A helical surface that mixes hydrophobic and charged side chains poses two problems at once: a binder must cover the nonpolar patches without stranding the charges beside them. The target here is a hemerythrin-like domain-containing protein from Actinomycetota, and the binder is a helical miniprotein of 91 residues. All structures and binding outcomes below come from computation, and none has been measured.

Target sequence: MSLVQWSDDLKTGVCGVDCQHKALIRMLSGLYSIAEKSQDREVVSEAASLLADFVVEHFQCEEKTMRDIVYPAYESHKKQHDEFACKVAEIVQHFDESGDNGSLTTSVQSYMVPWLIEHFTKTDKEMAGFIAGGPSGKAA

Starting binder sequence: MDLEEVARKILRFFRFSKAFDLTAEEFAEIILAYLIFGNPNYRELMRELKRLASESGDDEDYRERLEEAEEYLEEEIREIRRERRRRRRRR

Computed backbone of the complex, before any changes:
Amino acid sequence: MSLVQWSDDLKTGVCGVDCQHKALIRMLSGLYSIAEKSQDREVVSEAASLLADFVVEHFQCEEKTMRDIVYPAYESHKKQHDEFACKVAEIVQHFDESGDNGSLTTSVQSYMVPWLIEHFTKTDKEMAGFIAGGPSGKAA
Amino acid sequence: MDLEEVARKILRFFRFSKAFDLTAEEFAEIILAYLIFGNPNYRELMRELKRLASESGDDEDYRERLEEAEEYLEEEIREIRRERRRRRRRR
Repeated sequence: MSLVQWSDDLKTGVCGVDCQHKALIRMLSGLYSIAEKSQDREVVSEAASLLADFVVEHFQCEEKTMRDIVYPAYESHKKQHDEFACKVAEIVQHFDESGDNGSLTTSVQSYMVPWLIEHFTKTDKEMAGFIAGGPSGKAA
Repeated sequence: MDLEEVARKILRFFRFSKAFDLTAEEFAEIILAYLIFGNPNYRELMRELKRLASESGDDEDYRERLEEAEEYLEEEIREIRRERRRRRRRR
């Protein structure tokens, strides 16, 4: 059983967002597996860098969407993105400095996975609900 | 992000595809994500990916994986384009 698996319960209903979330889930499991079995520090470091890059690109894509639709909770949503991306960069830098596979796998399992699941199922679903409802007929 | 930059990032994912344990469909999901991120022309991106594969030492495996992914990609892109057209026409 992989560290984390995609399930339909994670869907936001926004096709592009769901595609990117599936990719992130696969990369988390892949990075964990690489860090468990590879003794090649450069291979592990490159895999971690690819994940970190994809996280930034994904967040920028969501943030562009939020700006385009004038999403009311943009600033608080972006703040979560910035905090996670910063932490991921710190985790990757720590691995580059230490070569400690165990610390990296712990960070993936104990920090990245639960953070992303929470973000996908709550914060991103709130955004997707706004996208689907559009500017609702409700008074603010 | 320009066309060549997108293509080179996708090639990096291919090089680690066995370590990420990606199927051809999952590789297609990565390509699709980068099409959304950078919004390059699909045909131009596929041409560039095939060009870079010719320059790589892994080009036969890469080309095969890319060809397997194309079929999946074309259907997914049609679905995204249909979704975007419905949203632009909504009342």

In the starting model, binder helix 1 lays F13, F16 and F20 against a patch that includes target M27, I34, A47 and L50. Binder helix 2 runs past target R26 toward Q20 and F54, and helix 4 reaches target C15. Every substitution is in the binder. Each trial starts from the best design so far and is carried forward only if it is predicted to improve on it.

Trial 1 is E83R, and the predicted outcome for engagement of the target is no change. Binder E83, on helix 4, only grazes target G13, V14 and C15, and arginine finds no lasting partner. So peripheral a position seems indifferent to a reversal of charge.

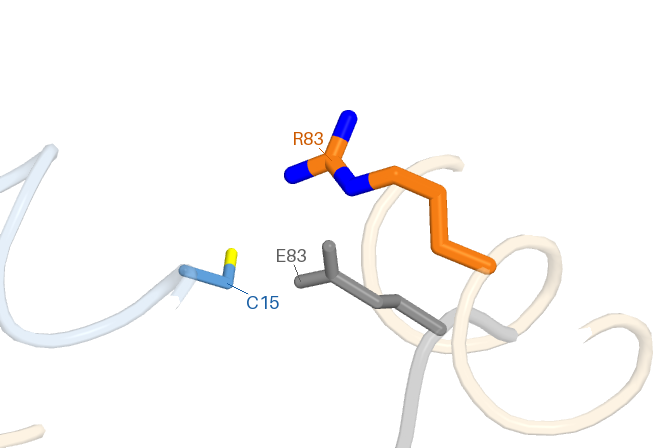
Binder E83R near target C15, with the old binder laid onto the new pose; in the close-ups the old side chain is gray, the new one orange and target residues blue. Each close-up shows one of several predicted models, with close polar atoms joined by dashes; the text follows the consensus of the predictions, so the two can differ.

Trial 2 is E26K+Y34L: predicted binding deteriorates sharply. On binder helix 2, E26 forms a salt bridge with target R26, and Y34 rests on target F54. The variant cannot be placed reliably, so its contacts are unknown. Lysine would face a like charge and leucine removes an aromatic ring, but their effects cannot be separated.

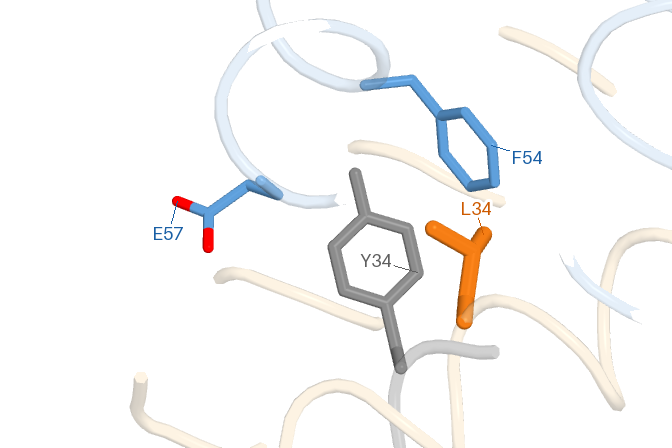
The Y34L substitution, with target F54 and E57.

In trial 3, the L22Y+E83R variant is expected to keep about the same affinity. Binder loop residue L22 leans on target R26, whereas tyrosine holds no consistent contact, and R83 again has none. Binder I30 gains target M27, while the contacts of binder F20 with target G30 and binder F37 with target C61 lapse. The leucine's contact appears dispensable.

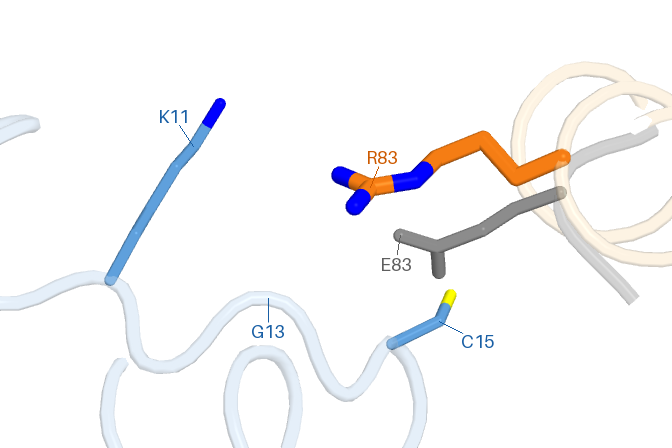
E83R near target K11, G13 and C15, with the old binder laid onto the new pose.

Should trial 4's R12F+I30M be adopted, the target is predicted to be held more weakly. Binder R12, on helix 1, pairs with target E46 and lies against L50, while binder I30, on helix 2, just brushes target A23. The variant's placement is uncertain. Phenylalanine cannot replace the salt bridge, although methionine may share the blame.

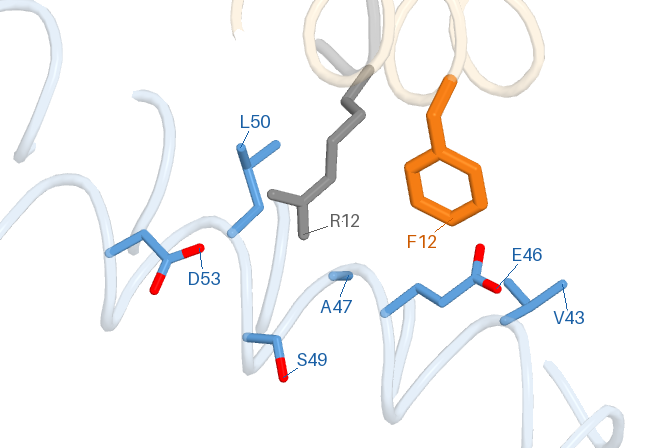
R12F, with target residues including E46, L50 and D53.

For trial 5, F37L, predicted affinity is similar to that of the best design so far. Binder F37, on helix 2, meets target Q20, F54, E57, H58 and C61, and leucine keeps all but H58. Elsewhere, binder E29 gains a salt bridge to target R26, and binder F13 loses target L50. This partly polar site apparently does not require an aromatic ring.

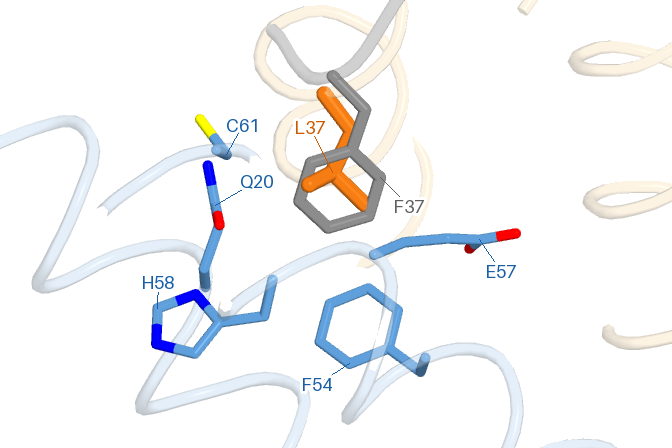
F37L, with target Q20, F54, E57, H58 and C61.

Trial 6 is R12W, and the computed outcome is a loss. The model gives no dependable arrangement for the complex. This time binder position 12 changes alone, and tryptophan, like phenylalanine, offers no positive charge to target E46. Arginine probably suits the spot because its aliphatic stem can cover target L50 while its tip reaches the acid.

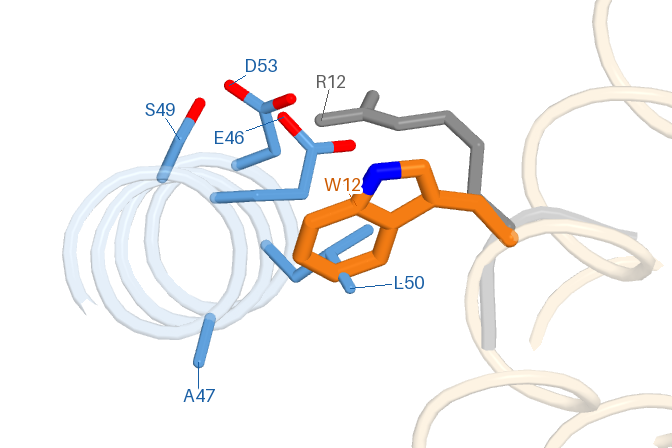
R12W near target E46, L50 and D53, with the variant laid onto the earlier design's pose.

Trial 7 is F13I+F16N: modelled binding deteriorates. On binder helix 1, F13 covers target M27, L50 and F54, and F16 covers target V43, E46 and L50. No trustworthy placement emerges for the variant. Shrinking one ring and replacing the other with an amide plausibly strips nonpolar cover from around L50, though neither substitution is isolated.

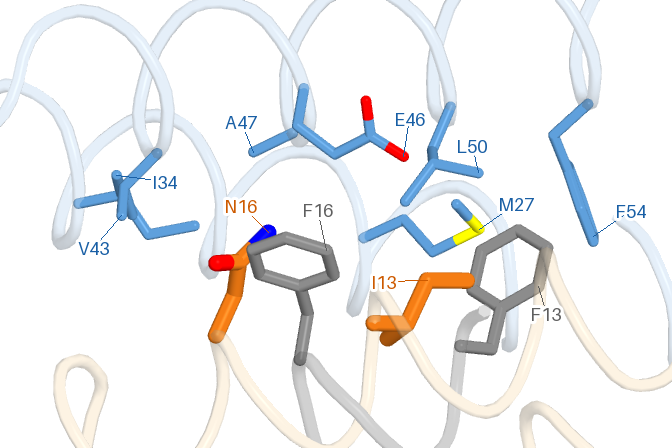
F13I+F16N, with target residues including M27, V43, L50 and F54.

In trial 8, the F16Q variant is predicted to lose a great deal of affinity. Again the binder's position on the target is unresolved. Glutamine puts a polar amide where the ring lay against target V43 and L50, and burying that amide without hydrogen-bond partners would be costly. Binder position 16 seems to need a nonpolar side chain.

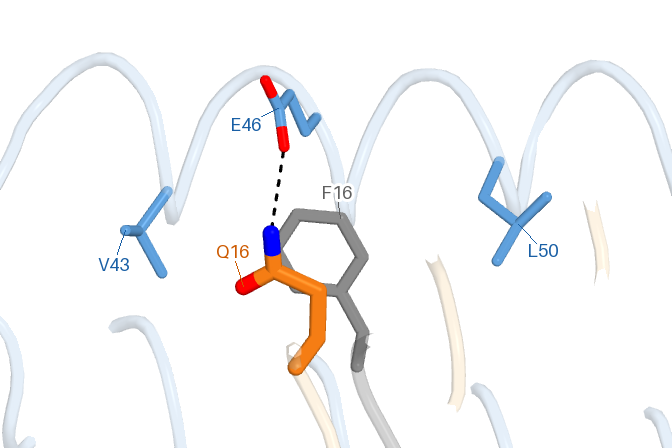
F16Q, with target V43, E46 and L50.

With trial 9's F37G, the target is expected to be held more tightly. Glycine gives up the ring's broad contact and only skims target Q20 and C61, but binder A33 gains a backbone hydrogen bond to Q20. Removing the bulk may let helix 2 settle more favorably, despite glycine's poor helix propensity. F37G is carried forward into the best design so far.

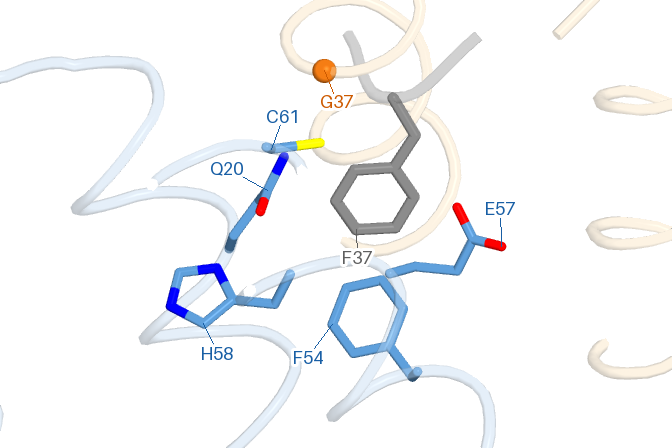
F37G, with target Q20, F54, E57, H58 and C61.

For trial 10, F13H, predicted affinity is lower. Histidine still reaches target M27 and L50 but loses F54, and the binder shifts. Helix 2 picks up contacts, while binder F20 comes away from target A47 and L50. A smaller, more polar ring is probably a poorer match for this hydrophobic cluster.

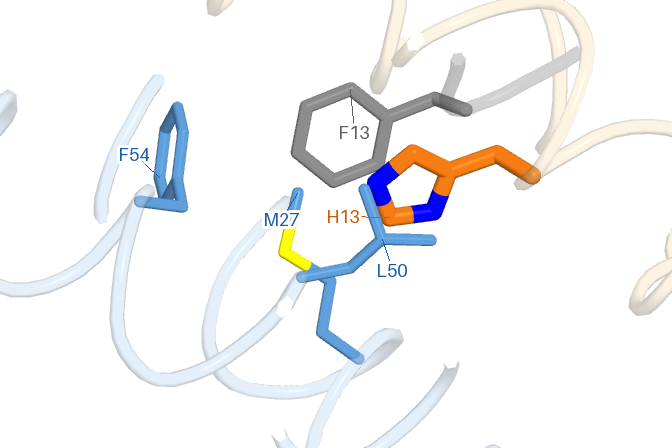
F13H, with target M27, L50 and F54.

Trial 11 is F20L+I36W, and the modelled outcome is a loss. Leucine at binder position 20 retains target G30 and I34 but no longer reaches A47 or L50. Tryptophan, on helix 2, meets target G16 and C19 just as I36 does, so its bulk finds no new partner. A salt bridge from binder R12 to target D53 also disappears. Either substitution could be responsible.

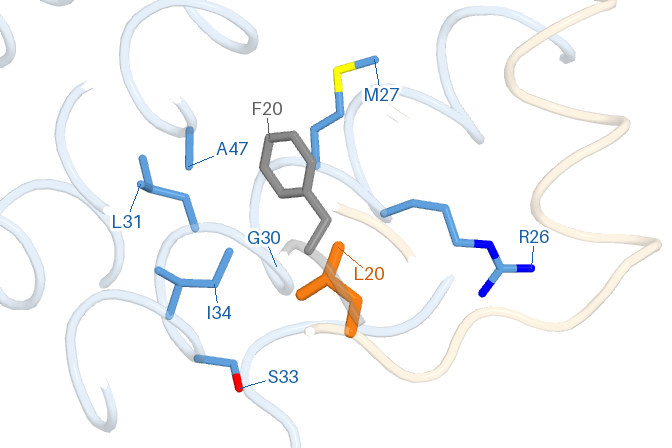
F20L, with target residues including G30, I34 and A47.

Trial 12 is F16I: predicted binding deteriorates. Isoleucine keeps target E46 and L50 and trades V43 for A47, while binder F20 loses target L50 and binder I30 gains target A23 and M27. The contacts do not clearly explain the decline, but nonpolar character alone is evidently not enough at position 16.

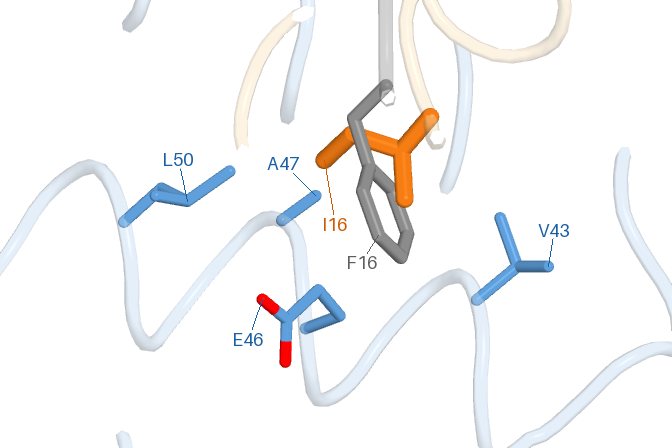
F16I, with target V43, E46, A47 and L50.

In trial 13, the E26Q variant is expected to lose affinity. Glutamine still lies against target R26 but cannot form the salt bridge, and binder F20 slips off target A47 and L50. Since the amide is nearly the same size as the acid, the missing charge is the likely cause. That also fits the earlier loss with E26K+Y34L.

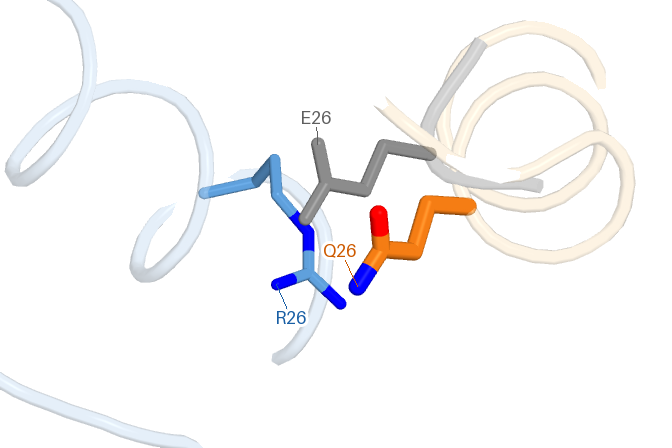
E26Q, with target R26.

Should trial 14's G37I+E83M be adopted, the predicted hold on the target tightens. Isoleucine fills the space left by glycine, meeting target Q20, F54 and E57, while methionine makes no persistent contact. The backbone hydrogen bond from binder A33 is lost, but binder E29 pairs with target R26 and binder I30 meets target A23 and M27. The contacts point toward isoleucine, though no variant isolates it. Both substitutions enter the best design so far.

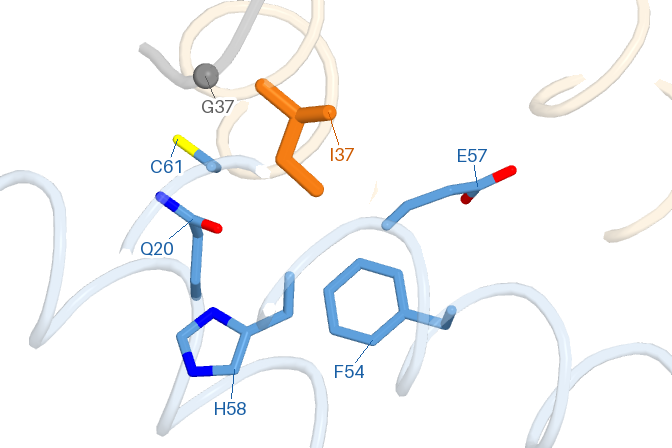
G37I, with target Q20, F54, E57, H58 and C61.

For trial 15, F16V, predicted affinity is higher. Valine keeps the ring's contacts with target E46 and L50 and adds A47. These are the same partners isoleucine had when it fared worse, so contacts alone do not explain the difference. Valine's smaller size may fit better, or the intervening substitutions may matter. F16V is carried forward.

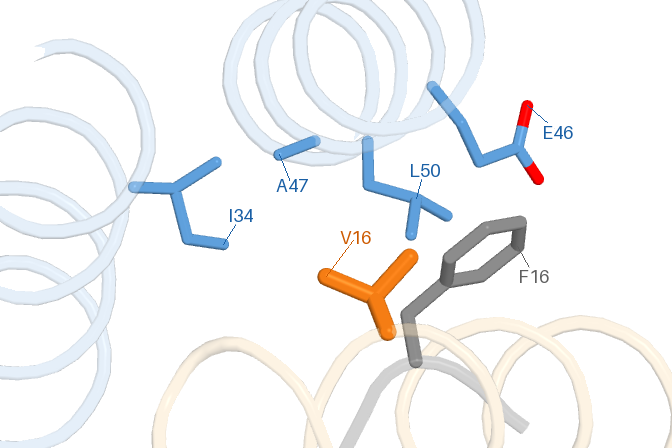
F16V, with target I34, E46, A47 and L50.

Trial 16 is F20M, and the computed outcome is an improvement. Methionine keeps target G30, gives up I34 and A47, and reaches M27. Next door, binder D21 gains a salt bridge to target K37. A flexible, unbranched chain may follow this surface better than a rigid ring or the branched leucine tried with I36W. F20M joins the best design so far.

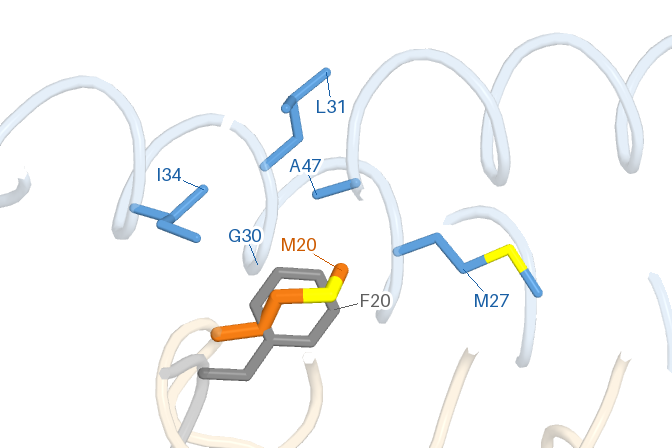
F20M, with target M27, G30, L31, I34 and A47.

Trial 17 is E29D: predicted binding holds steady. At this position on binder helix 2, aspartate touches target K22 and forms a salt bridge with target R26, just as glutamate does. These long, flexible basic side chains can presumably accommodate the shorter acid.

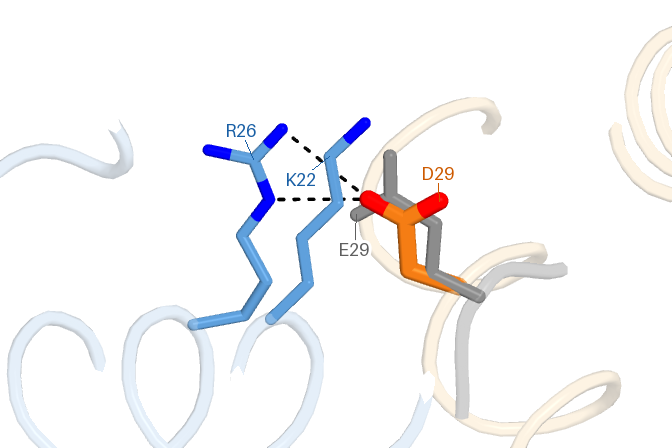
E29D, with target K22 and R26.

In trial 18, the I80Y variant is expected to keep about the same affinity. On binder helix 4, I80 touches target C15, and tyrosine extends to G16 and C19 as well. Binder I30 gains target A23, while binder Y34 loses target E57. Wider coverage at this edge brings no evident benefit.

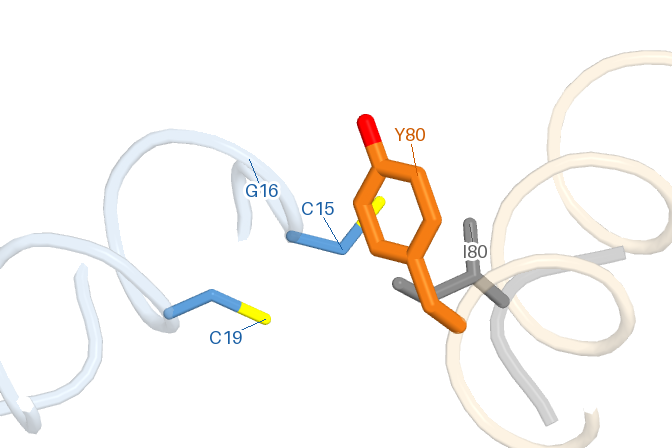
I80Y, with target C15, G16 and C19.

With trial 19's E26D, the target is predicted to be held about equally tightly. Aspartate preserves the contact and salt bridge with target R26, and binder E29 switches its salt bridge from R26 to target K22. Set beside E26Q, this suggests that charge matters more than length here.

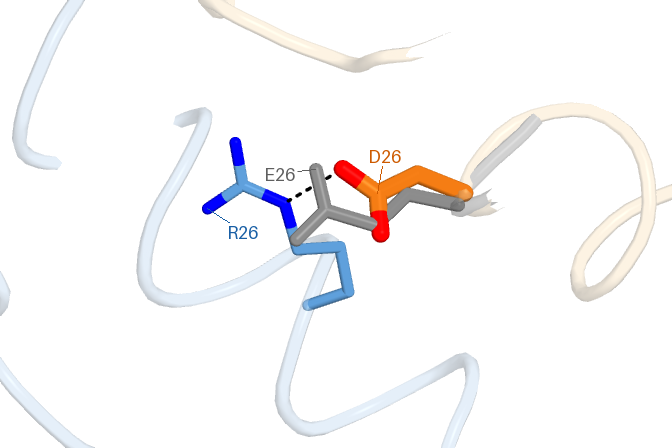
E26D, with target R26.

The best design overall is the one from trial 16, which differs from the start by F16V+F20M+F37I+E83M. Its predicted binding is far better than the starting design's, and its interface is modelled with confidence.

Final binder sequence: MDLEEVARKILRFFRVSKAMDLTAEEFAEIILAYLIIGNPNYRELMRELKRLASESGDDEDYRERLEEAEEYLEEEIREIRRMRRRRRRRR

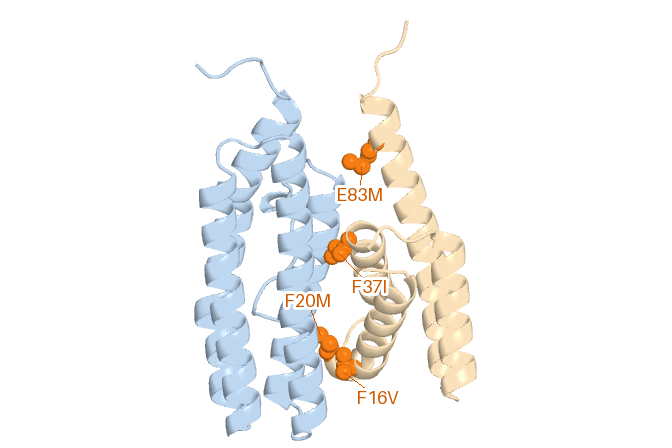
The whole final complex, with the target pale blue, the binder pale orange and side chains that differ from the start as orange spheres.

The predictions favor a binder that covers target M27, L50 and F54 with well-fitted nonpolar side chains. On binder helix 1, that means phenylalanine at 13, valine at 16 and methionine at 20. Histidine at 13 and amides at 16 are disfavored, and isoleucine is not a safe stand-in for valine. On helix 2, the final design puts Y34 and I37 against target F54 and E57. Position 37 does not need a large ring: glycine is preferred to phenylalanine, and isoleucine, tested together with M83, is preferred to glycine.

Around that core, the predictions favor complementary charges. Keep arginine at binder position 12 for target E46, and avoid aromatic replacements. Keep an acid of either length at binder 26 for target R26, avoiding a neutral amide and probably a positive charge; either acid also serves at binder 29. Binder K9 pairs with target D53 and E57, and binder D21 with target K37, although neither position is tested. Binder positions 22, 80 and 83 look tolerant, and extra bulk or a charge reversal there shows no predicted benefit.